Binder design against a bacterial TNase-like domain-containing protein

The target was a TNase-like domain-containing protein from bacteria.

Target sequence: MTRVTDGDTIQVKAGGTKTTVRLVGIDAPEVSRSKNQPGQPFGKAATKYLAALVLNKTVAIKSYGPDRYGRTLAEVVLDNRIVNIEMIQAGLSEGYRGKPASGLDMAPYRKAEEEAKAAKRGMWVLGEKYVSPRDWRRMKDQLTPDSLHTTGFERF

Starting minibinder: QSKRERNLEAMKELFERLKENGIDLPEEEKEFLKLLPELGEGDQKWFVKVFRSALKRYEKGEINAKQLKKKLKIMEKFMKLSVLNNQ

Folding the sequences together gives this model.
Amino acid sequence: MTRVTDGDTIQVKAGGTKTTVRLVGIDAPEVSRSKNQPGQPFGKAATKYLAALVLNKTVAIKSYGPDRYGRTLAEVVLDNRIVNIEMIQAGLSEGYRGKPASGLDMAPYRKAEEEAKAAKRGMWVLGEKYVSPRDWRRMKDQLTPDSLHTTGFERF
Amino acid sequence: QSKRERNLEAMKELFERLKENGIDLPEEEKEFLKLLPELGEGDQKWFVKVFRSALKRYEKGEINAKQLKKKLKIMEKFMKLSVLNNQ
Repeated sequence: MTRVTDGDTIQVKAGGTKTTVRLVGIDAPEVSRSKNQPGQPFGKAATKYLAALVLNKTVAIKSYGPDRYGRTLAEVVLDNRIVNIEMIQAGLSEGYRGKPASGLDMAPYRKAEEEAKAAKRGMWVLGEKYVSPRDWRRMKDQLTPDSLHTTGFERF
Repeated sequence: QSKRERNLEAMKELFERLKENGIDLPEEEKEFLKLLPELGEGDQKWFVKVFRSALKRYEKGEINAKQLKKKLKIMEKFMKLSVLNNQ
């Protein structure tokens, strides 16, 4: 594993090839990819936490196929732990709200989220101030000055 | 004049331009001017840019006053969230 891009995206290296992995089943708070754009609360914390879990470690990838952007949708497994679920357990990601990847069991993801909420871990301390990553992306799209909006697509 | 001072002055100017267009939003102005200094310089610049763009569209008749006010309300919510992120 060579890089963590945000709280749900990593780059891994195998045999000299770099692959972008999107952690399936979760949606992490947005980080800013440009110095002139705001990021979401806990976005940097989620990125940092994921990096602490996986950076410079050999992980197993359980693939659920590519997304529309060419990223590998996968569960990232380390020492028999599913890193995707650990992000939710820490309150640094929510369960993915869209259609689950075919074959993915979302039940442990939903359970981990409910437990993180009940314990007010990570972003769940925000209470009424909490805004989902999906809603953050929708609000940002409504503020863009472009003549064409991409309203109907969620960021993956 | 520092970049942060320029951003603050730009925001004040934008609310003055709203008034010149017959739109007086004193509560929104108070909140924007309270929140903007709490943001990093890059975020300040982004919000000024977005506000200026929305106002230009209103002045061109591309959006109406209701749509402009809705965008400002969304900007305020974004600013509050961005202040949390900078803490």

Every structure and every effect on binding described here was computed rather than measured.

Trial 1, S53G, was predicted to leave binding about the same. Binder S53, in helix 3, only grazed target P145, and glycine made no consistent contact at all. The serine apparently contributed little in this setting, and the starting design remained the running best.

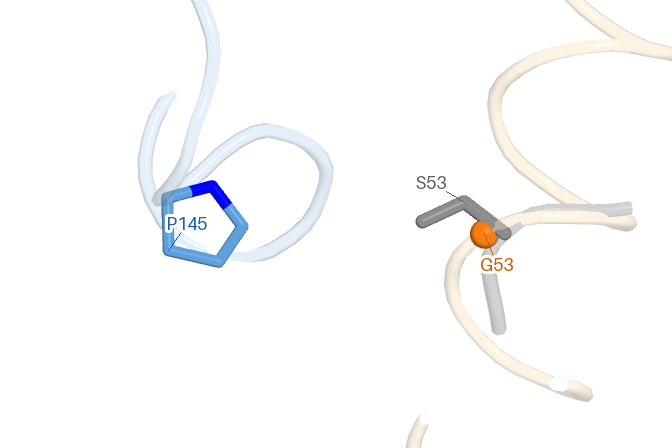
S53G beside target P145, with the old side chain in gray, the new one in orange and target residues in blue. Only one of the repeated predictions is pictured each time, with dashes for its possible hydrogen bonds; a bond that most other predictions lack is treated as absent in the text.

In trial 2, S53Q likewise made no appreciable difference to predicted binding. Glutamine is longer and offers an amide for hydrogen bonding, but it found no lasting partner on the target, and the faint contact with P145 disappeared. Serine was retained.

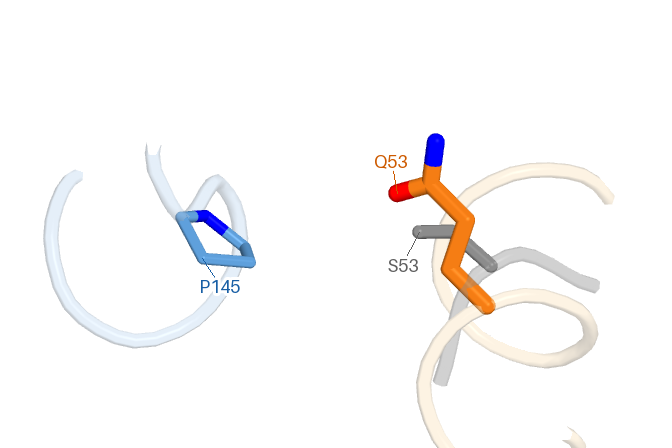
S53Q beside target P145.

Trial 3 combined V50K/I74W and was predicted to impair binding severely. Binder V50, in helix 3, had rested against target L143, while I74, in helix 4, met M139, Q142 and L143. The variant could not be placed reliably on the target, so its contacts were unknown. A charge beside the leucine or a bulky indole in place of isoleucine could each have disturbed this largely nonpolar patch. Neither replacement was kept.

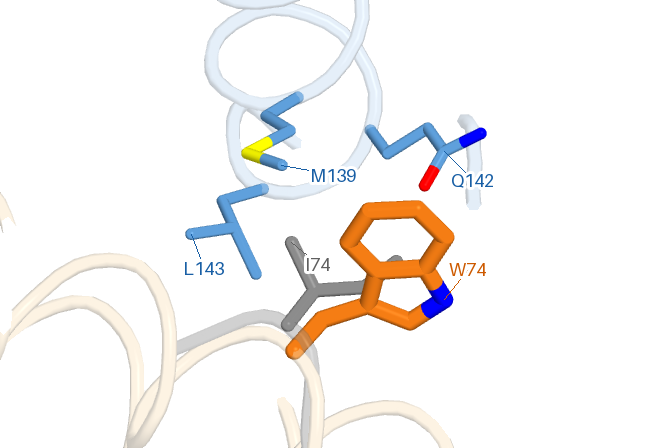
I74W with target M139, Q142 and L143.

For G42A/F78Y in trial 4, the prediction was again much weaker binding, with no dependable bound arrangement. Binder G42, in helix 3, had just brushed target K35 and N36. F78, in helix 4, lay at the heart of the interface among P38, W136, M139, K140 and L143. A tyrosine hydroxyl might have lacked room or a partner there, although the methyl added at position 42 could also have been responsible. The pair was discarded.

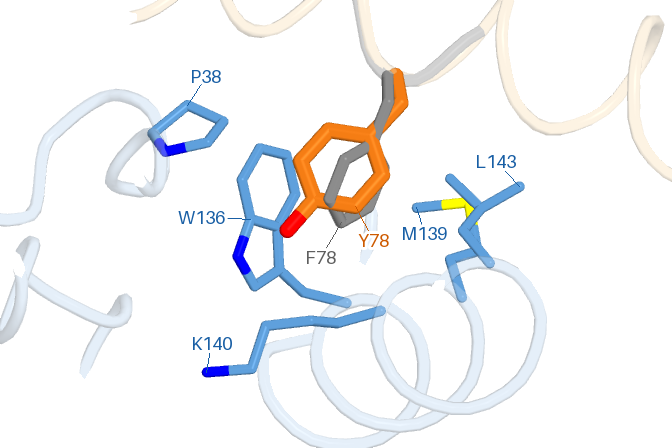
F78Y among target P38, W136, M139, K140 and L143.

Trial 5 made the single replacement F78D, which was predicted to impair binding greatly and left the binder's placement uncertain. Aspartate removed the ring that had spanned the target surface from P38 to L143 and put a short, charged group in its place. The nearby target K140 evidently offered no adequate compensation, suggesting that this site needed a large nonpolar side chain. F78 stayed.

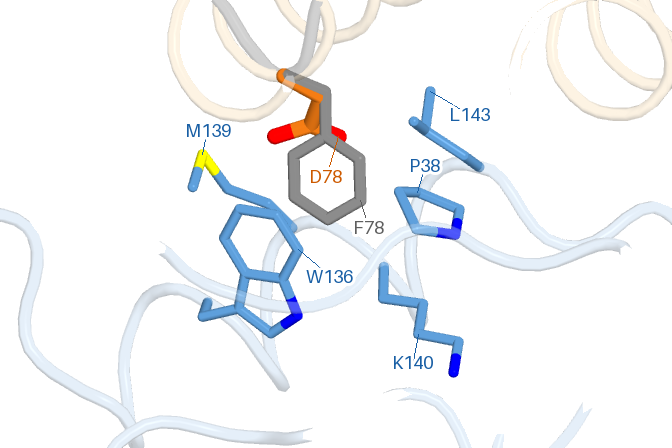
F78D, laid onto the earlier design's pose, with target P38, W136, M139, K140 and L143.

L84V, in trial 6, was predicted to impair binding. Near the end of binder helix 4, leucine had leaned on target K129, whereas the shorter valine touched P41 instead. The loss may have reflected reduced reach, or the poorer fit of a beta-branched residue to a helix. Leucine was kept.

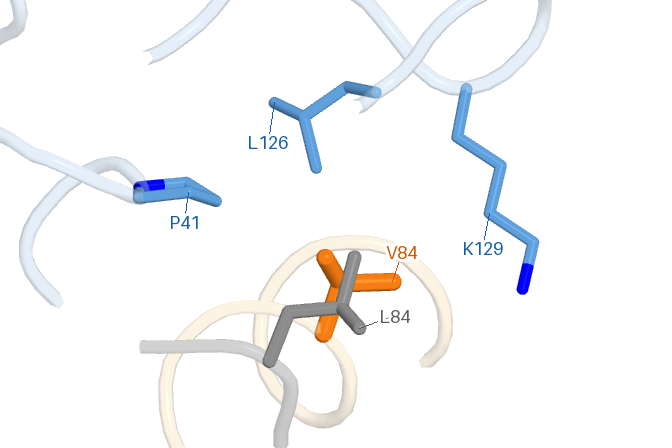
L84V near target P41, L126 and K129.

Trial 7 brought F47I/L81M and a steep fall in predicted binding. Binder F47, in helix 3, had covered target P38, and L81, in helix 4, had nestled against P41, V131 and W136. No trustworthy complex emerged for the variant. Aromatic rings pair well with proline, so losing F47 was a plausible cause, but the longer methionine could not be excluded. Both replacements were dropped.

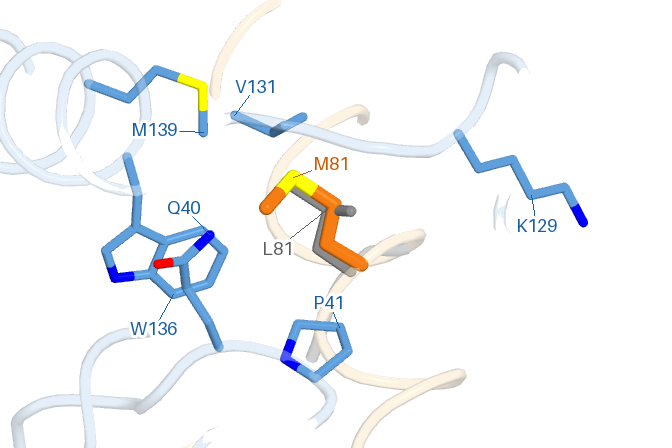
L81M with target P41, V131, W136 and their neighbors.

In trial 8, I74Y/S82M was predicted to impair binding heavily, again without a reliable placement. Both replacements enlarged side chains on binder helix 4, where I74 had lain against target M139, Q142 and L143, and S82 had skimmed P38 and W136. Crowding at either position might have held the helix away from the target. The running best was unchanged.

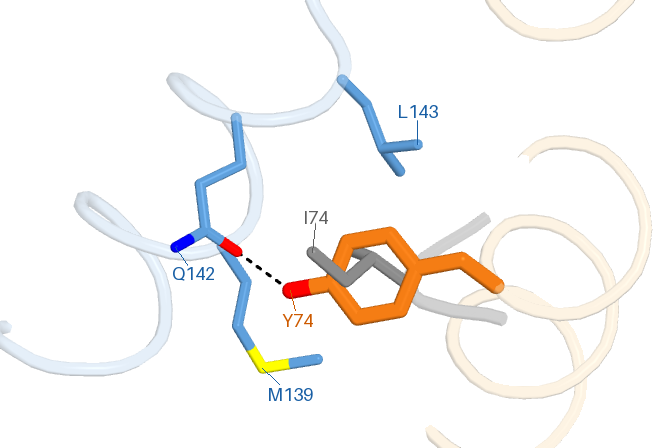
I74Y with target M139, Q142 and L143.

Trial 9, G42A/I74F, was also predicted to weaken binding sharply, and its contacts could not be established. Every aromatic tried at binder position 74 had now accompanied a large loss, hinting that the surface at target M139 and L143 suited isoleucine better than a ring. None was tested alone, however, and G42A, beside target K35 and N36, had also been present in trial 4. This pair was set aside.

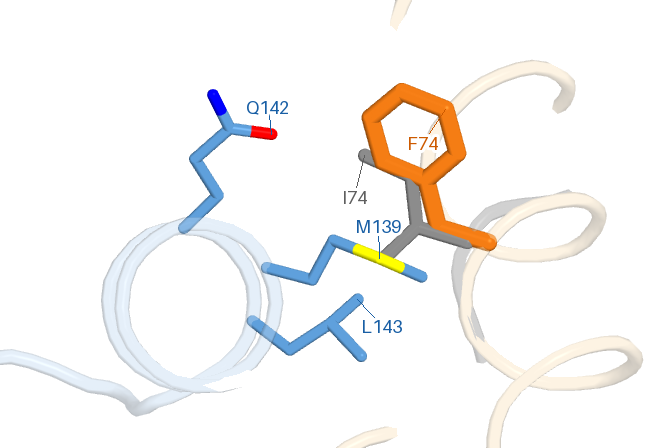
I74F with target M139, Q142 and L143.

Trial 10 introduced V50S/N85A, which was predicted to improve binding. Where binder V50 had made nonpolar contact with target L143, serine donated a hydrogen bond to that residue's backbone and touched P145. At the end of helix 4, alanine gave up the hydrogen bond from N85 to the backbone of target G39 but stayed against Q40 and P41. Elsewhere, binder S53 settled onto P145 and I74 lost contact with Q142. The new hydrogen bond and alanine's preference for helices were both possible contributors, and their effects could not be separated. This design became the running best.

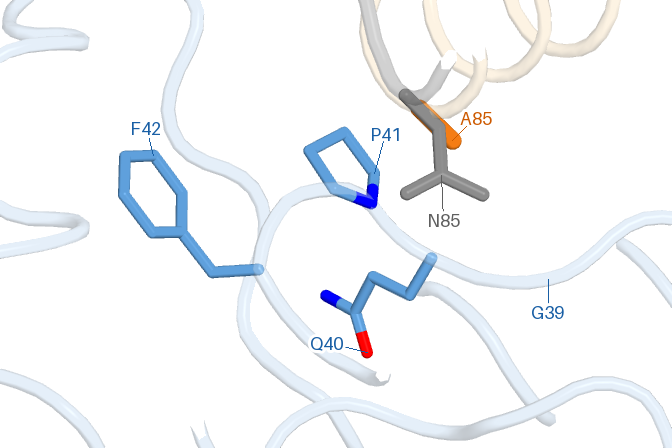
N85A with target G39, Q40, P41 and F42.

In trial 11, S53T was predicted to impair binding. Binder serine and threonine both sat against target P145, so the contacts did not explain the decline. The replacement was not adopted.

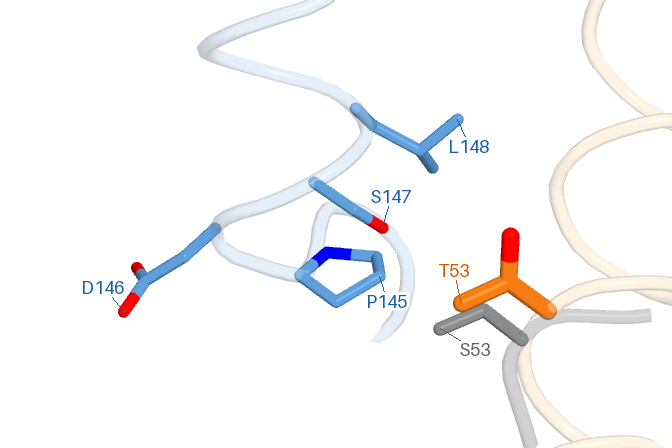
S53T near target P145, D146, S147 and L148.

With L81T in trial 12, predicted binding improved. In the running best, binder L81 had been in steady contact only with target V131, and threonine merely brushed P41, V131 and W136. No added contact accounted for the gain, though a smaller side chain may have let helix 4 seat more comfortably. L81T was carried forward.

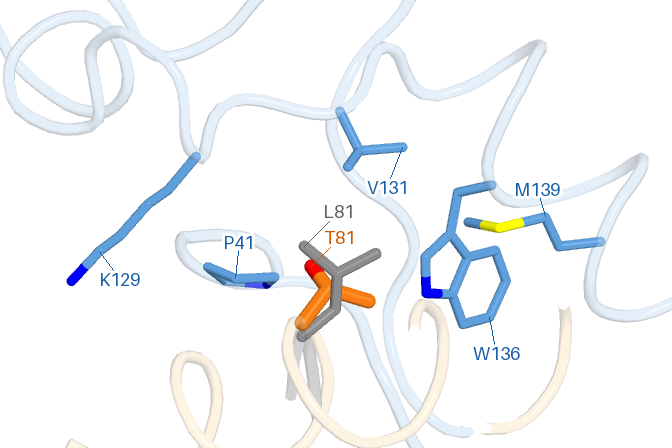
L81T with target P41, V131, W136 and their neighbors.

Trial 13, D43V/S53T, was predicted to improve binding further. Binder position 43, in helix 3, lay against target P38 both before and after, but valine offered the proline ring a nonpolar surface in place of a carboxylate. Position 53 only grazed P145 with either side chain. Since S53T alone had been unfavorable, valine was the likelier source of the gain, but it was not tested separately and the background had changed since trial 11. Both replacements entered the running best.

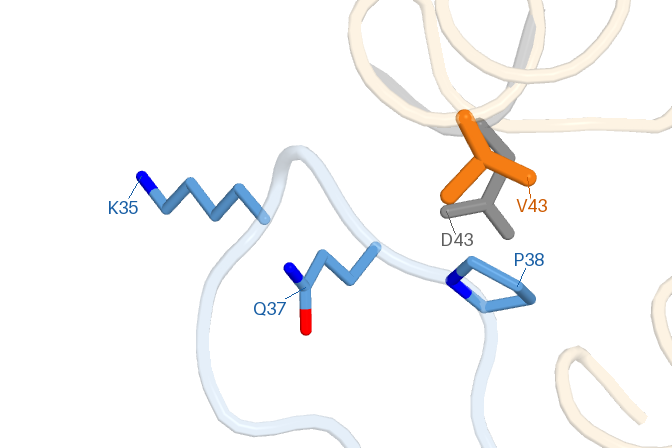
D43V near target K35, Q37 and P38.

L25V/S82A followed in trial 14 and was predicted to impair binding. Binder position 25, in a loop, had no lasting target contact in either form. Alanine at position 82 kept the serine's light contacts with target P38 and G39 and also brushed W136. These small differences left the loss unexplained, and an effect on the binder's own fold was possible. Neither replacement was retained.

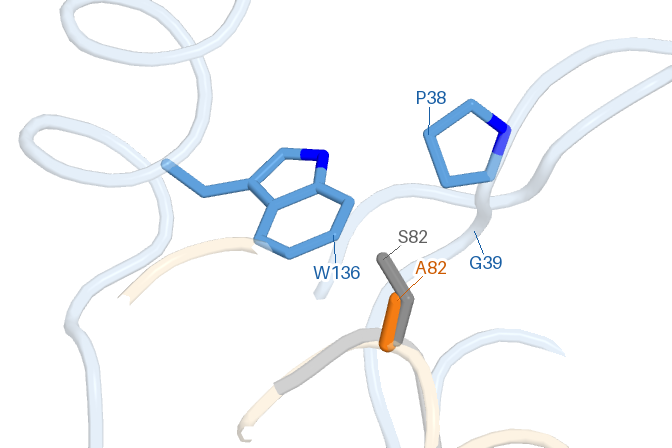
S82A near target P38, G39 and W136.

Trial 15 made the replacement A54H, and binding was predicted to improve. Alanine, in binder helix 3, had made no steady contact with the target, while histidine reached far enough to form a hydrogen bond with the backbone of Q142. Carbonyls near the end of a helix often lack partners within it, which probably made this part of the target receptive to a donor. The variant became the running best.

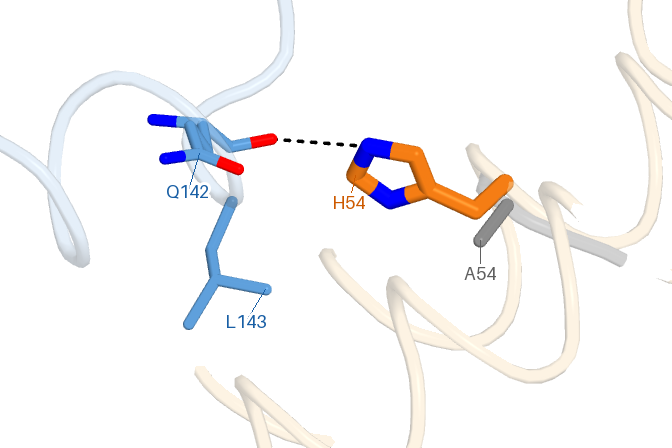
A54H with target Q142 and L143.

In trial 16, I74E was predicted to impair binding markedly. Binder I74 had been seated against target M139 and L143. Glutamate lost M139 and only skirted R138, Q142 and L143, forming no salt bridge with the arginine. This single replacement suggested that nonpolar contact mattered here more than a nearby opposite charge. Isoleucine was retained.

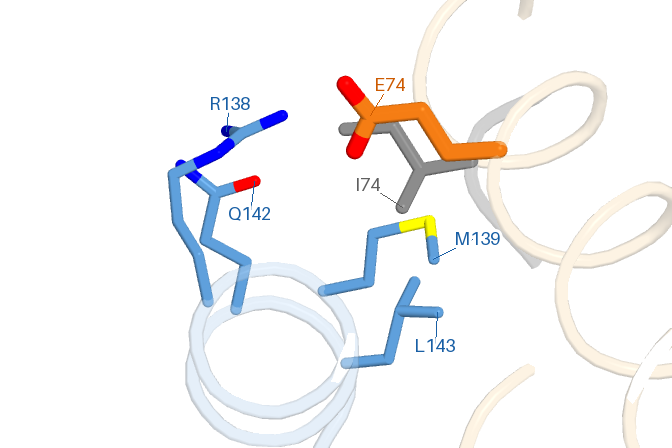
I74E with target R138, M139, Q142 and L143.

The best design overall came from trial 15. It carried D43V/V50S/S53T/A54H/L81T/N85A and was predicted to bind far better than the starting design, with a confidently modelled interface.

Final sequence: QSKRERNLEAMKELFERLKENGIDLPEEEKEFLKLLPELGEGVQKWFVKSFRTHLKRYEKGEINAKQLKKKLKIMEKFMKTSVLANQ

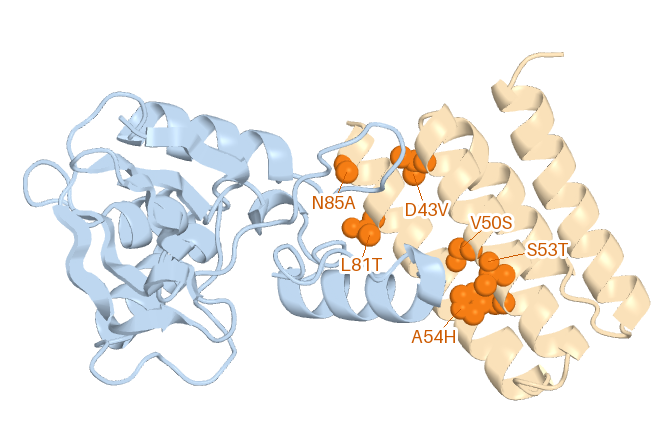
The final complex, with the target in pale blue, the binder in pale orange and side chains that differ from the start as orange spheres.

For this target, the predictions favored a nonpolar center presented by binder helices 3 and 4. F78 met target P38, W136, M139, K140 and L143, and I74 covered M139 and L143. Around them, binder W46 touched P38, K140, L143 and T144, M75 met L143, K77 lay along M139, and V43 rested on P38. W46, M75 and K77 were never varied, so their support came from the modelled structure alone.

Beside that center, the predictions favored hydrogen-bond donors directed at the target backbone, with binder S50 reaching L143, and H54 and K71 reaching Q142. Binder R57 formed a salt bridge with target D146 in the final model, while T53 touched P145 without evidence of a benefit of its own. Toward the end of helix 4, the preferred arrangement was a small threonine at 81, leucine at 84 against target P41 and K129, and alanine at 85 against Q40 and P41.

The predictions argued most clearly against acidic side chains at binder positions 74 and 78, and less strongly against valine at 84. Aromatics at 74, tyrosine at 78, lysine at 50, alanine at 42, isoleucine at 47 and methionine at 81 or 82 also warranted caution, though each appeared only in paired replacements.